User: The target is a BrnT family toxin from Saprospirales: MPKFEWDDNKNESNQRKHKISFEDASDVFNDEDRLHYVVKRNDETRYVTIGKAFQVFVTVVYTMRELIIRIISARRSSKEERNEYLANKFSKSDDNNE

The starting nanobody, numbered sequentially, is: QVQLVESGGGLVQPRGSLRLSCAASGFTGTIDMASWYRQAPGKEREMVSTIDVVEDDTNYSDSVKGRFTISRDNAKNTVYLHMNSLKPEDTAVYYCNALLGRRAPWGQGTQVTVSS

Predicted complex (target, then binder):
Amino acid sequence: MPKFEWDDNKNESNQRKHKISFEDASDVFNDEDRLHYVVKRNDETRYVTIGKAFQVFVTVVYTMRELIIRIISARRSSKEERNEYLANKFSKSDDNNE
Amino acid sequence: QVQLVESGGGLVQPRGSLRLSCAASGFTGTIDMASWYRQAPGKEREMVSTIDVVEDDTNYSDSVKGRFTISRDNAKNTVYLHMNSLKPEDTAVYYCNALLGRRAPWGQGTQVTVSS
């Protein structure tokens, strides 16, 4: 597992708002079927991953600080995000859209 | 389909060198980031190096700084780990992970053994 960090106050507010701690959300990085994308704004790069943490679909926003993953926010994935994850996962088994 | 295949591992003497390769197959897009991890017997897998293509940045763990160099060849969709001044404690299975398109696949690993 990579190492993680976060702002403790942000983790607490995220837990109140989204019912997900950053500790638990970090499990998404064990999901080999997780999706990713990059968001760039004002010369800041942020990474987003959509995947499963302890059987819950989560969407995690993070940055890299050297070899450390800094978690910025975590929430439950939307229905559209879950559908996208499932569509990508099962395209490997169907494999007819090449 | 997108796959990562590691190669270049083997048995090497202390202070020797190896170059590991992590080749992406079934992928013609852009690598956003790639990382090398290693896992020694009985230990947790640890990240040893990253290359962030979006930020044009490389990083190394303290245990490998100055000895290992990560690089990529975008034309070949391949990431390398150049390992110099190898030590017995570098013995491990080395894995690559990369952010490719919308996916984050892992390779199956390549064994590096540095004799004592």
């Amino acid at each position: 597992m990579p190492k993680f960090e976060w702002d403790d106050n942000k983790n607490e507010s995220n837990q109140r708002k989204h019912k997900i701690s950053f500790e638990d959300a970090s499990d998404v990085f064990n999901d080999e079927d997780r999706l990713h994308y990059v968001v760039k704004r004002n010369d800041e790069t942020r990474y987003v991953t959509i995947g499963k943490a302890f059987q819950v679909f989560v969407t995690v926003v993070y940055t890299m600080r050297e070899l450390i993953i800094r978690i910025i926010s975590a929430r439950r994935s939307s229905k559209e995000e879950r559908n996208e994850y499932l569509a990508n996962k099962f395209s490997k088994s169907d494999d007819n859209n090449e | 389909q997108v796959q990562l295949v590691e190669s270049g591992g083997g048995l090497v003497q202390p202070r020797g060198s190896l170059r590991l390769s992590c080749a992406a197959s079934g992928f013609t897009g852009t690598i956003d980031m790639a990382s090398w991890y290693r896992q020694a017997p009985g230990k947790e897998r640890e990240m040893v190096s990253t290359i962030d293509v979006v930020e044009d940045d490389t990083n190394y763990s303290d245990s490998v700084k100055g000895r290992f160099t990560i690089s990529r060849d975008n034309a070949k969709n391949t990431v390398y780990l150049h390992m110099n001044s190898l030590k017995p404690e570098d013995t491990a299975v080395y894995y690559c992970n990369a952010l490719l398109g919308r996916r984050a696949p892992w390779g199956q690993g390549t064994q590096v053994t540095v004799s004592s």

Model: Every structure and binding outcome here is a computed prediction, with nothing measured.

User: What does p.Asp32Asn + p.Val54Glu + p.Ala104Asn do to the binder?

Model: Binder Asp32 hydrogen-bonds to target His36 and touches Val38, Val54 meets target Val38 and Thr45, and Ala104 rests on target Arg34. The candidate scores far below the start, which remains the template. No reliable binding pose emerges, so contacts cannot show which replacement is responsible.

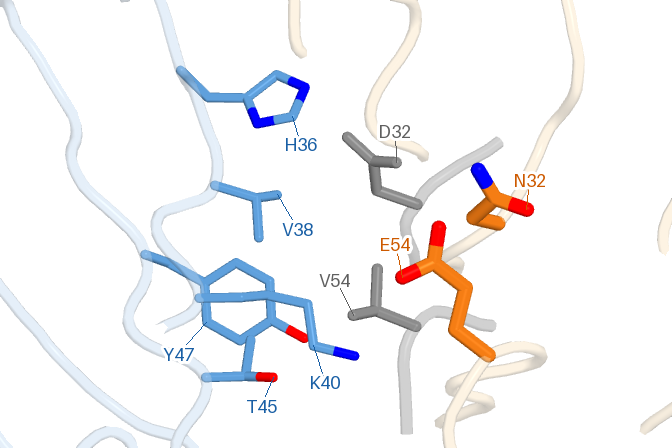
The replacements p.Val54Glu + p.Asp32Asn are overlaid on the template's pose near target His36, Val38 and Thr45, with old side chains gray, new ones orange and target residues blue. Dashes in these pictures mark polar contacts in a single prediction; the discussion ignores those that don't recur across predictions.

User: What about p.Arg103Gln?

Model: In CDR3, Arg103 hydrogen-bonds to the backbone of target Asn88 and lies against the similarly charged Lys92. The replacement is predicted to be very harmful. The binder can no longer be placed confidently, leaving the cause unclear.

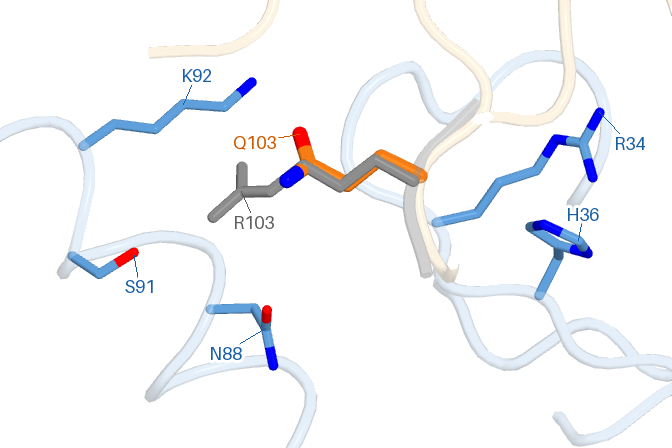
The replacement p.Arg103Gln is overlaid on the template's pose beside target Asn88 and Lys92.

User: And p.Asp52Ile + p.Arg103Leu?

Model: This changes the same arginine along with Asp52 in CDR2, which hydrogen-bonds to target Tyr47. The candidate comes out ahead in the prediction and becomes the template. Ile52 only grazes target Tyr47 and Met64, while Leu103 brushes target Arg34, Leu35, His36 and Asn88. Relief of repulsion from target Lys92 may contribute, but glutamine also removes that charge, so this cannot be the whole explanation.

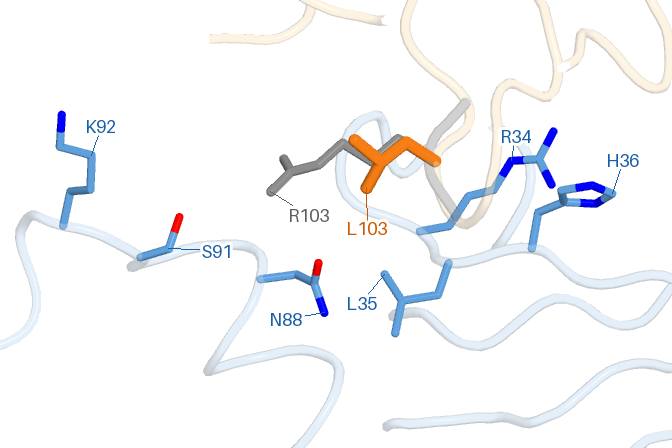
The replacement p.Arg103Leu is shown with target Arg34, His36, Asn88 and Lys92.

User: How does p.Leu99Phe fare?

Model: Leu99 in CDR3 sits against target His36. Phenylalanine is predicted to impair binding severely. Its ring meets target His36 and Tyr47, but binder Asp32 loses its hold on His36 and binder Met33 loses Tyr47. The extra bulk probably displaces these neighbors.

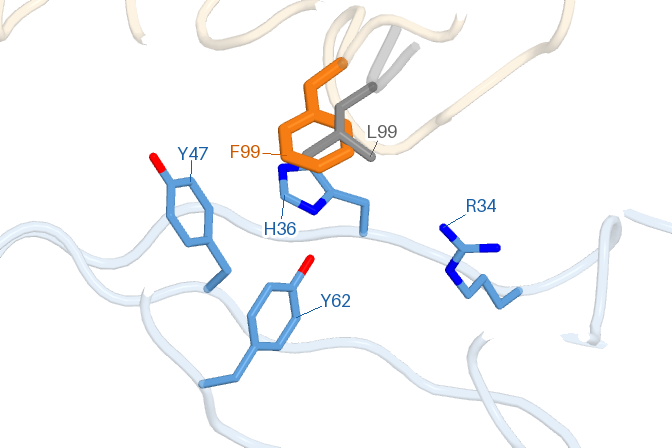
The replacement p.Leu99Phe appears among target His36, Tyr47 and Tyr62.

User: What happens with p.Ile52Gln?

Model: Ile52 makes only glancing contact with target Tyr47 and Met64. Glutamine is predicted to improve binding and joins the template. It rests against both residues and restores a hydrogen bond to Tyr47, while binder Glu55 gains contact with target Thr45. Its amide likely gives the tyrosine hydroxyl the partner that isoleucine cannot supply.

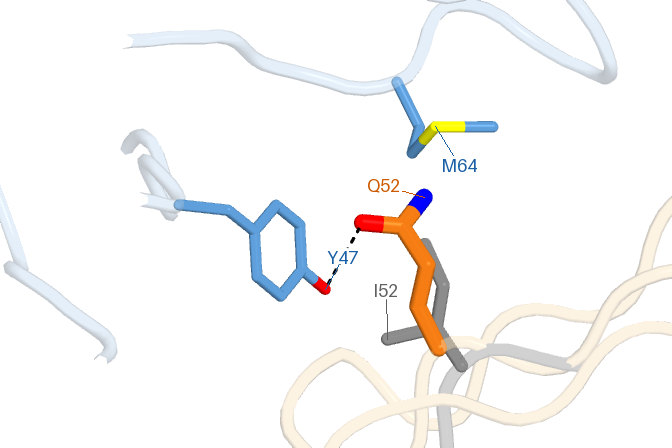
The replacement p.Ile52Gln is drawn beside target Tyr47 and Met64.

User: What of p.Asp32Ile + p.Val54Tyr + p.Leu99Tyr?

Model: Asp32 holds target His36 and Val38, Val54 skims target Lys40 and Thr45, and Leu99 touches target His36 and Tyr47. The candidate scores far below the template. Tyr54 leans on target Val38 and Lys40, and Tyr99 adds a hydrogen bond to target Tyr62. However, Ile32 keeps only Val38, and binder Ala104 loses target Arg34. Losing the His36 bond may outweigh the gains, though no replacement is isolated.

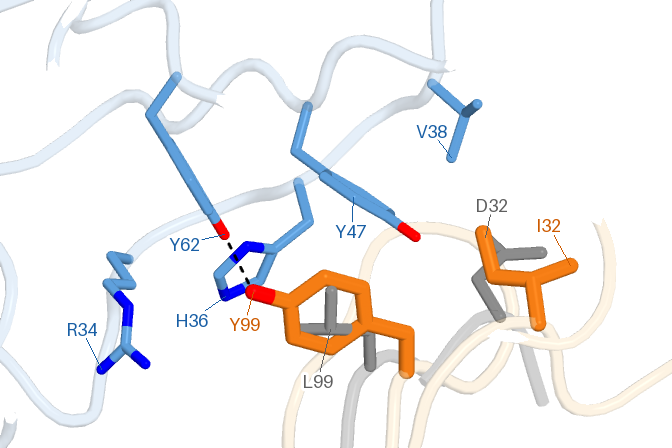
The replacements p.Leu99Tyr + p.Asp32Ile are shown around target His36, Val38 and Tyr62.

User: And p.Thr50His + p.Leu103Gln?

Model: Thr50 in CDR2 contacts target Leu67, and Leu103 lightly touches target Arg34 through His36 and Asn88. The pair is predicted to diminish binding. His50 trades Leu67 for target Met64, which binder Met47 loses. Gln103 hydrogen-bonds to target Asn88 and meets Lys92. Histidine may fit the nonpolar patch poorly, but glutamine is also suspect, given its earlier result at 103.

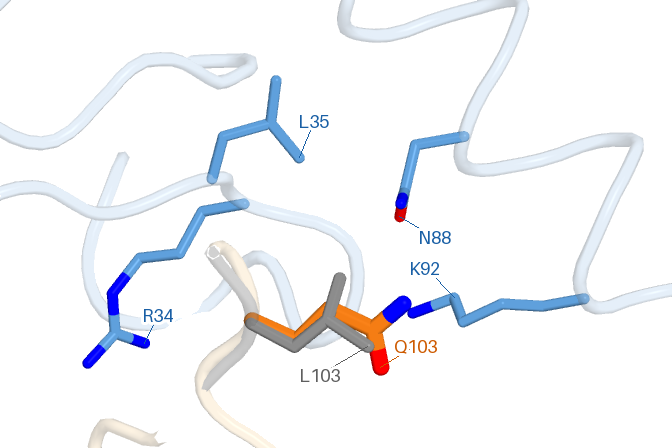
The replacement p.Leu103Gln appears with target Arg34, Asn88 and Lys92.

User: What does p.Arg102Leu do?

Model: Arg102 in CDR3 pairs backbone to backbone with target His36, on a strand, and makes a further hydrogen bond to that backbone. It also lies against target Tyr37 and forms a salt bridge with target Glu84. Leucine comes out behind in the prediction. It preserves the backbone pairing and Tyr37 contact, so the cost probably lies in losing the arginine side chain's polar interactions.

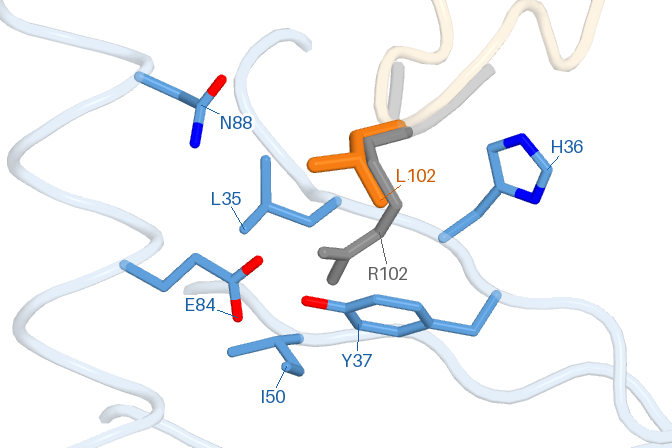
The replacement p.Arg102Leu is drawn with target His36, Tyr37 and Glu84.

User: How about p.Thr50Leu + p.Val54Leu + p.Asp57Lys?

Model: All lie in CDR2, where Thr50 touches target Leu67, Val54 grazes target Lys40 and Thr45, and Asp57 has no consistent target partner. The combination is predicted to boost binding and becomes the template. Leu50 spans target Met64 and Leu67, Leu54 settles on target Val38 and Thr45, and Lys57 stays unengaged. Binder Met47 loses Met64, and Gln52 sits less closely against target Tyr47 while keeping its hydrogen bond. Fuller nonpolar contact could explain the gain, though the charge reversal may also matter.

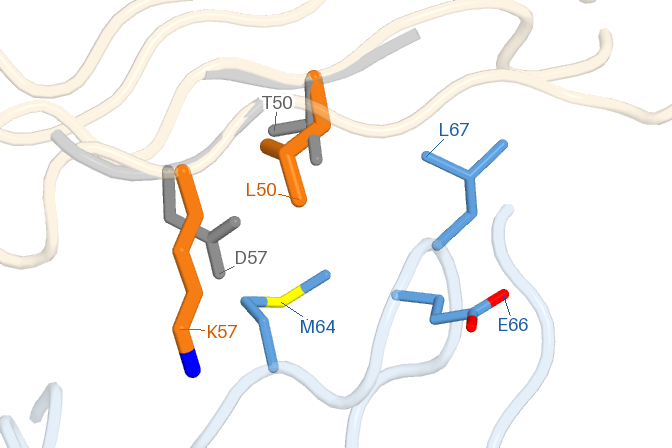
The replacements p.Thr50Leu + p.Asp57Lys are shown with target Met64, Glu66 and Leu67.

User: What if p.Leu50Thr reverses just one of those?

Model: Leu50 covers target Met64 and Leu67. The reversal is predicted to be harmless, scoring about level, and the template keeps leucine. Thr50 touches only Leu67, but binder Met47 regains Met64, perhaps compensating. This suggests the preceding gain owes more to Leu54, Lys57 or both.

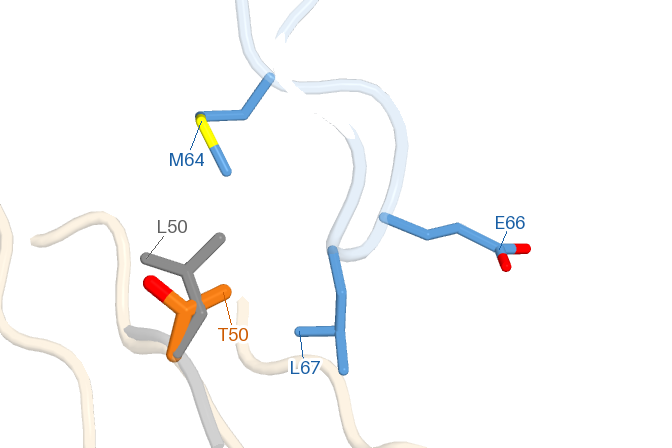
The replacement p.Leu50Thr appears beside target Met64 and Leu67.

User: And p.Leu50Phe + p.Arg102Asn?

Model: Leu50 sits on that same patch, while Arg102 engages target His36, Tyr37 and Glu84. The candidate falls far behind in the prediction. Phe50 reaches target Met64, Glu66 and Leu67, but Asn102 gives up the salt bridge and the additional bond to the His36 backbone. Those losses likely matter, and the bulky ring may add its own penalty.

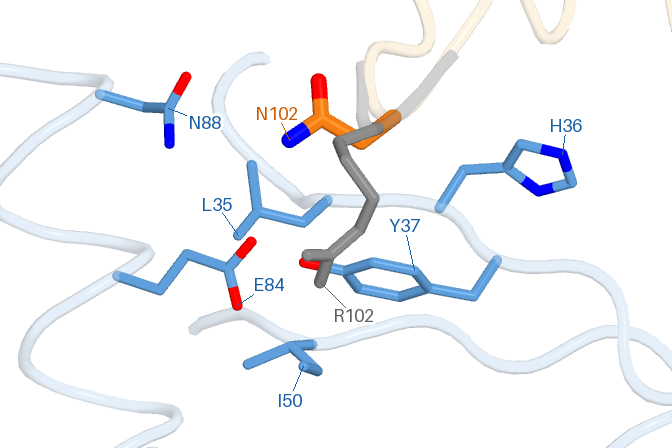
The replacement p.Arg102Asn is shown near target His36, Tyr37 and Glu84.

User: How does p.Leu50Ile compare?

Model: It reshapes the side chain lying on target Met64 and Leu67. The candidate scores about level with the template, which stays unchanged. Ile50 retains both contacts, and the binder's framework Tyr37 picks up target Pro2. The patch seems tolerant of modestly sized side chains.

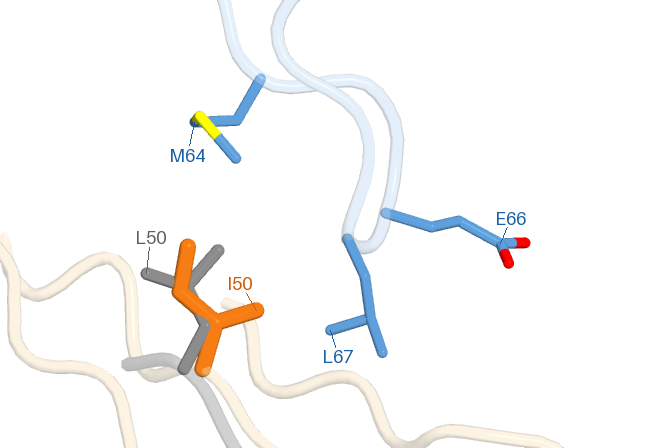
The replacement p.Leu50Ile is drawn against target Met64 and Leu67.

User: What follows from p.Leu99Ser + p.Gly101Asn + p.Arg102Asn?

Model: Within CDR3, Leu99 touches target His36 and Tyr47, Gly101 skims His36, and Arg102 links that strand to target Glu84. The set is predicted to be harmful. Ser99 loses Tyr47, Asn101 still only skims His36, and Asn102 lacks arginine's salt bridge and extra hydrogen bond. Binder Met33 gains target His36 and Tyr62, but Asp32 releases His36 and Leu54 leaves target Thr45. The missing polar interactions are a plausible cause, though the replacements cannot be separated.

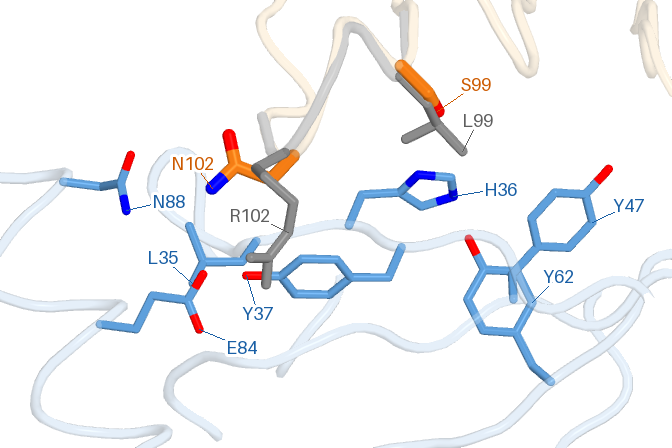
The replacements p.Arg102Asn + p.Leu99Ser appear with target His36, Tyr47 and Glu84.

User: What about p.Gly101Thr?

Model: Gly101 has just a faint contact with target His36. Threonine is predicted to diminish binding sharply. Its own contact stays faint, while binder Asp32 sits less snugly on His36, and Arg102 loses its extra His36 bond and its bridge to target Glu84. Glycine probably permits a loop shape that a branched side chain disturbs.

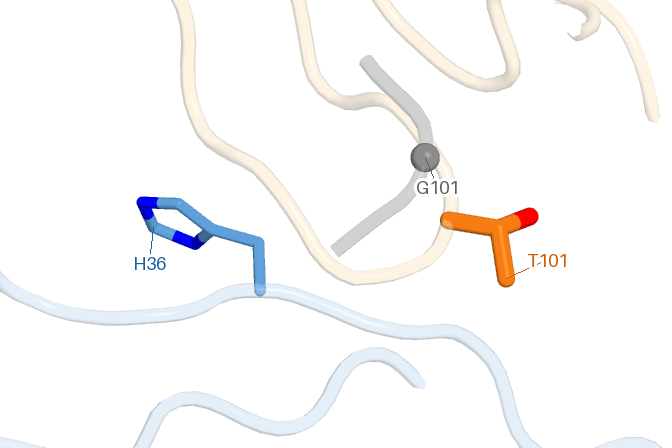
The replacement p.Gly101Thr is shown next to target His36.

User: And p.Asp32Gly + p.Gly101Leu + p.Arg102Leu?

Model: These binder residues surround target His36, with Asp32 also reaching target Val38 and Arg102 reaching target Tyr37 and Glu84. The candidate scores far below the template. The Leu101 backbone bonds to His36, but Gly32 makes no lasting contact and Leu102 keeps only the backbone pairing and Tyr37. Binder Leu54 and Ala104 lose target Thr45 and Arg34, respectively. The new bond apparently cannot offset these losses.

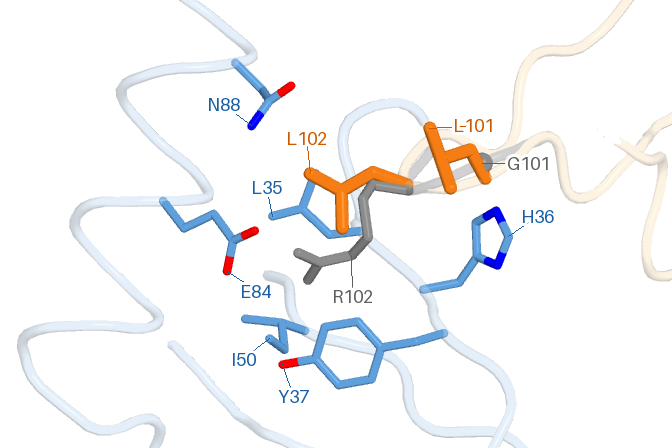
The replacements p.Arg102Leu + p.Gly101Leu are drawn with target His36, Tyr37 and Glu84.

User: What does p.Asp32Leu + p.Leu50Phe do?

Model: Asp32 engages target His36 and Val38, and Leu50 covers target Met64 and Leu67. The pair is predicted to impair binding greatly. Leu32 merely brushes Val38, and Phe50 retains only Met64. Binder Ala104 gains His36, but Met33 loses target Met64 and Leu54 loses target Val38 and Thr45. Either replacement might shift CDR1 and CDR2 away from the target's strands.

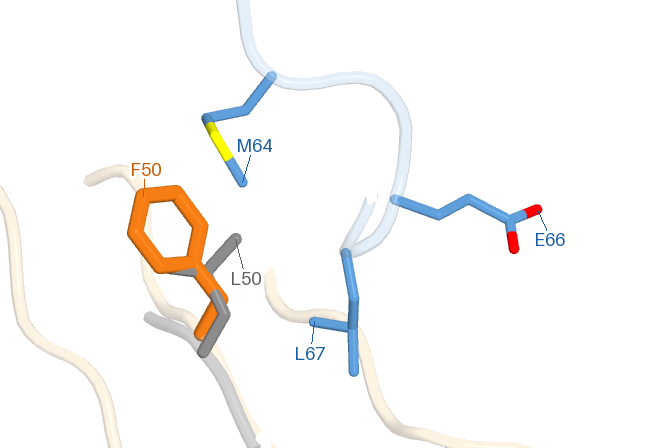
The replacement p.Leu50Phe appears by target Met64, Glu66 and Leu67.

User: Which candidate is best overall?

Model: The template carrying p.Thr50Leu + p.Asp52Gln + p.Val54Leu + p.Asp57Lys + p.Arg103Leu scores far above the start, with a confidently predicted interface. Its sequence is: QVQLVESGGGLVQPRGSLRLSCAASGFTGTIDMASWYRQAPGKEREMVSLIQVLEDKTNYSDSVKGRFTISRDNAKNTVYLHMNSLKPEDTAVYYCNALLGRLAPWGQGTQVTVSS

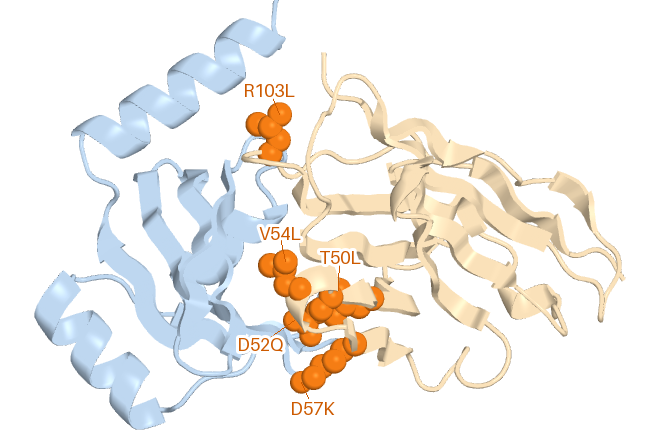
The whole complex shows the target in pale blue and the binder in pale orange, with side chains that differ from the start as orange spheres.

User: What does this target want from a binder?

Model: The predictions favor a polar network around target His36. Binder Arg102 pairs with its backbone and bridges to target Glu84, supported by glycine at 101 and leucine at 99. Binder Asp32 hydrogen-bonds to His36 and appears worth keeping, although it is only ever replaced alongside other residues.

In CDR2, they favor glutamine at 52 to bond with target Tyr47, and leucine, isoleucine or threonine at 50 against target Leu67. Leucine at 54 near target Val38, leucine at 103 near target Asn88 and lysine at 57 are supported only in combinations.

They argue against aromatic bulk at 99, threonine at 101, glutamine at 103, removal of Arg102 and, less certainly, rings at 50. New contacts tend not to pay when they disturb the network around target His36.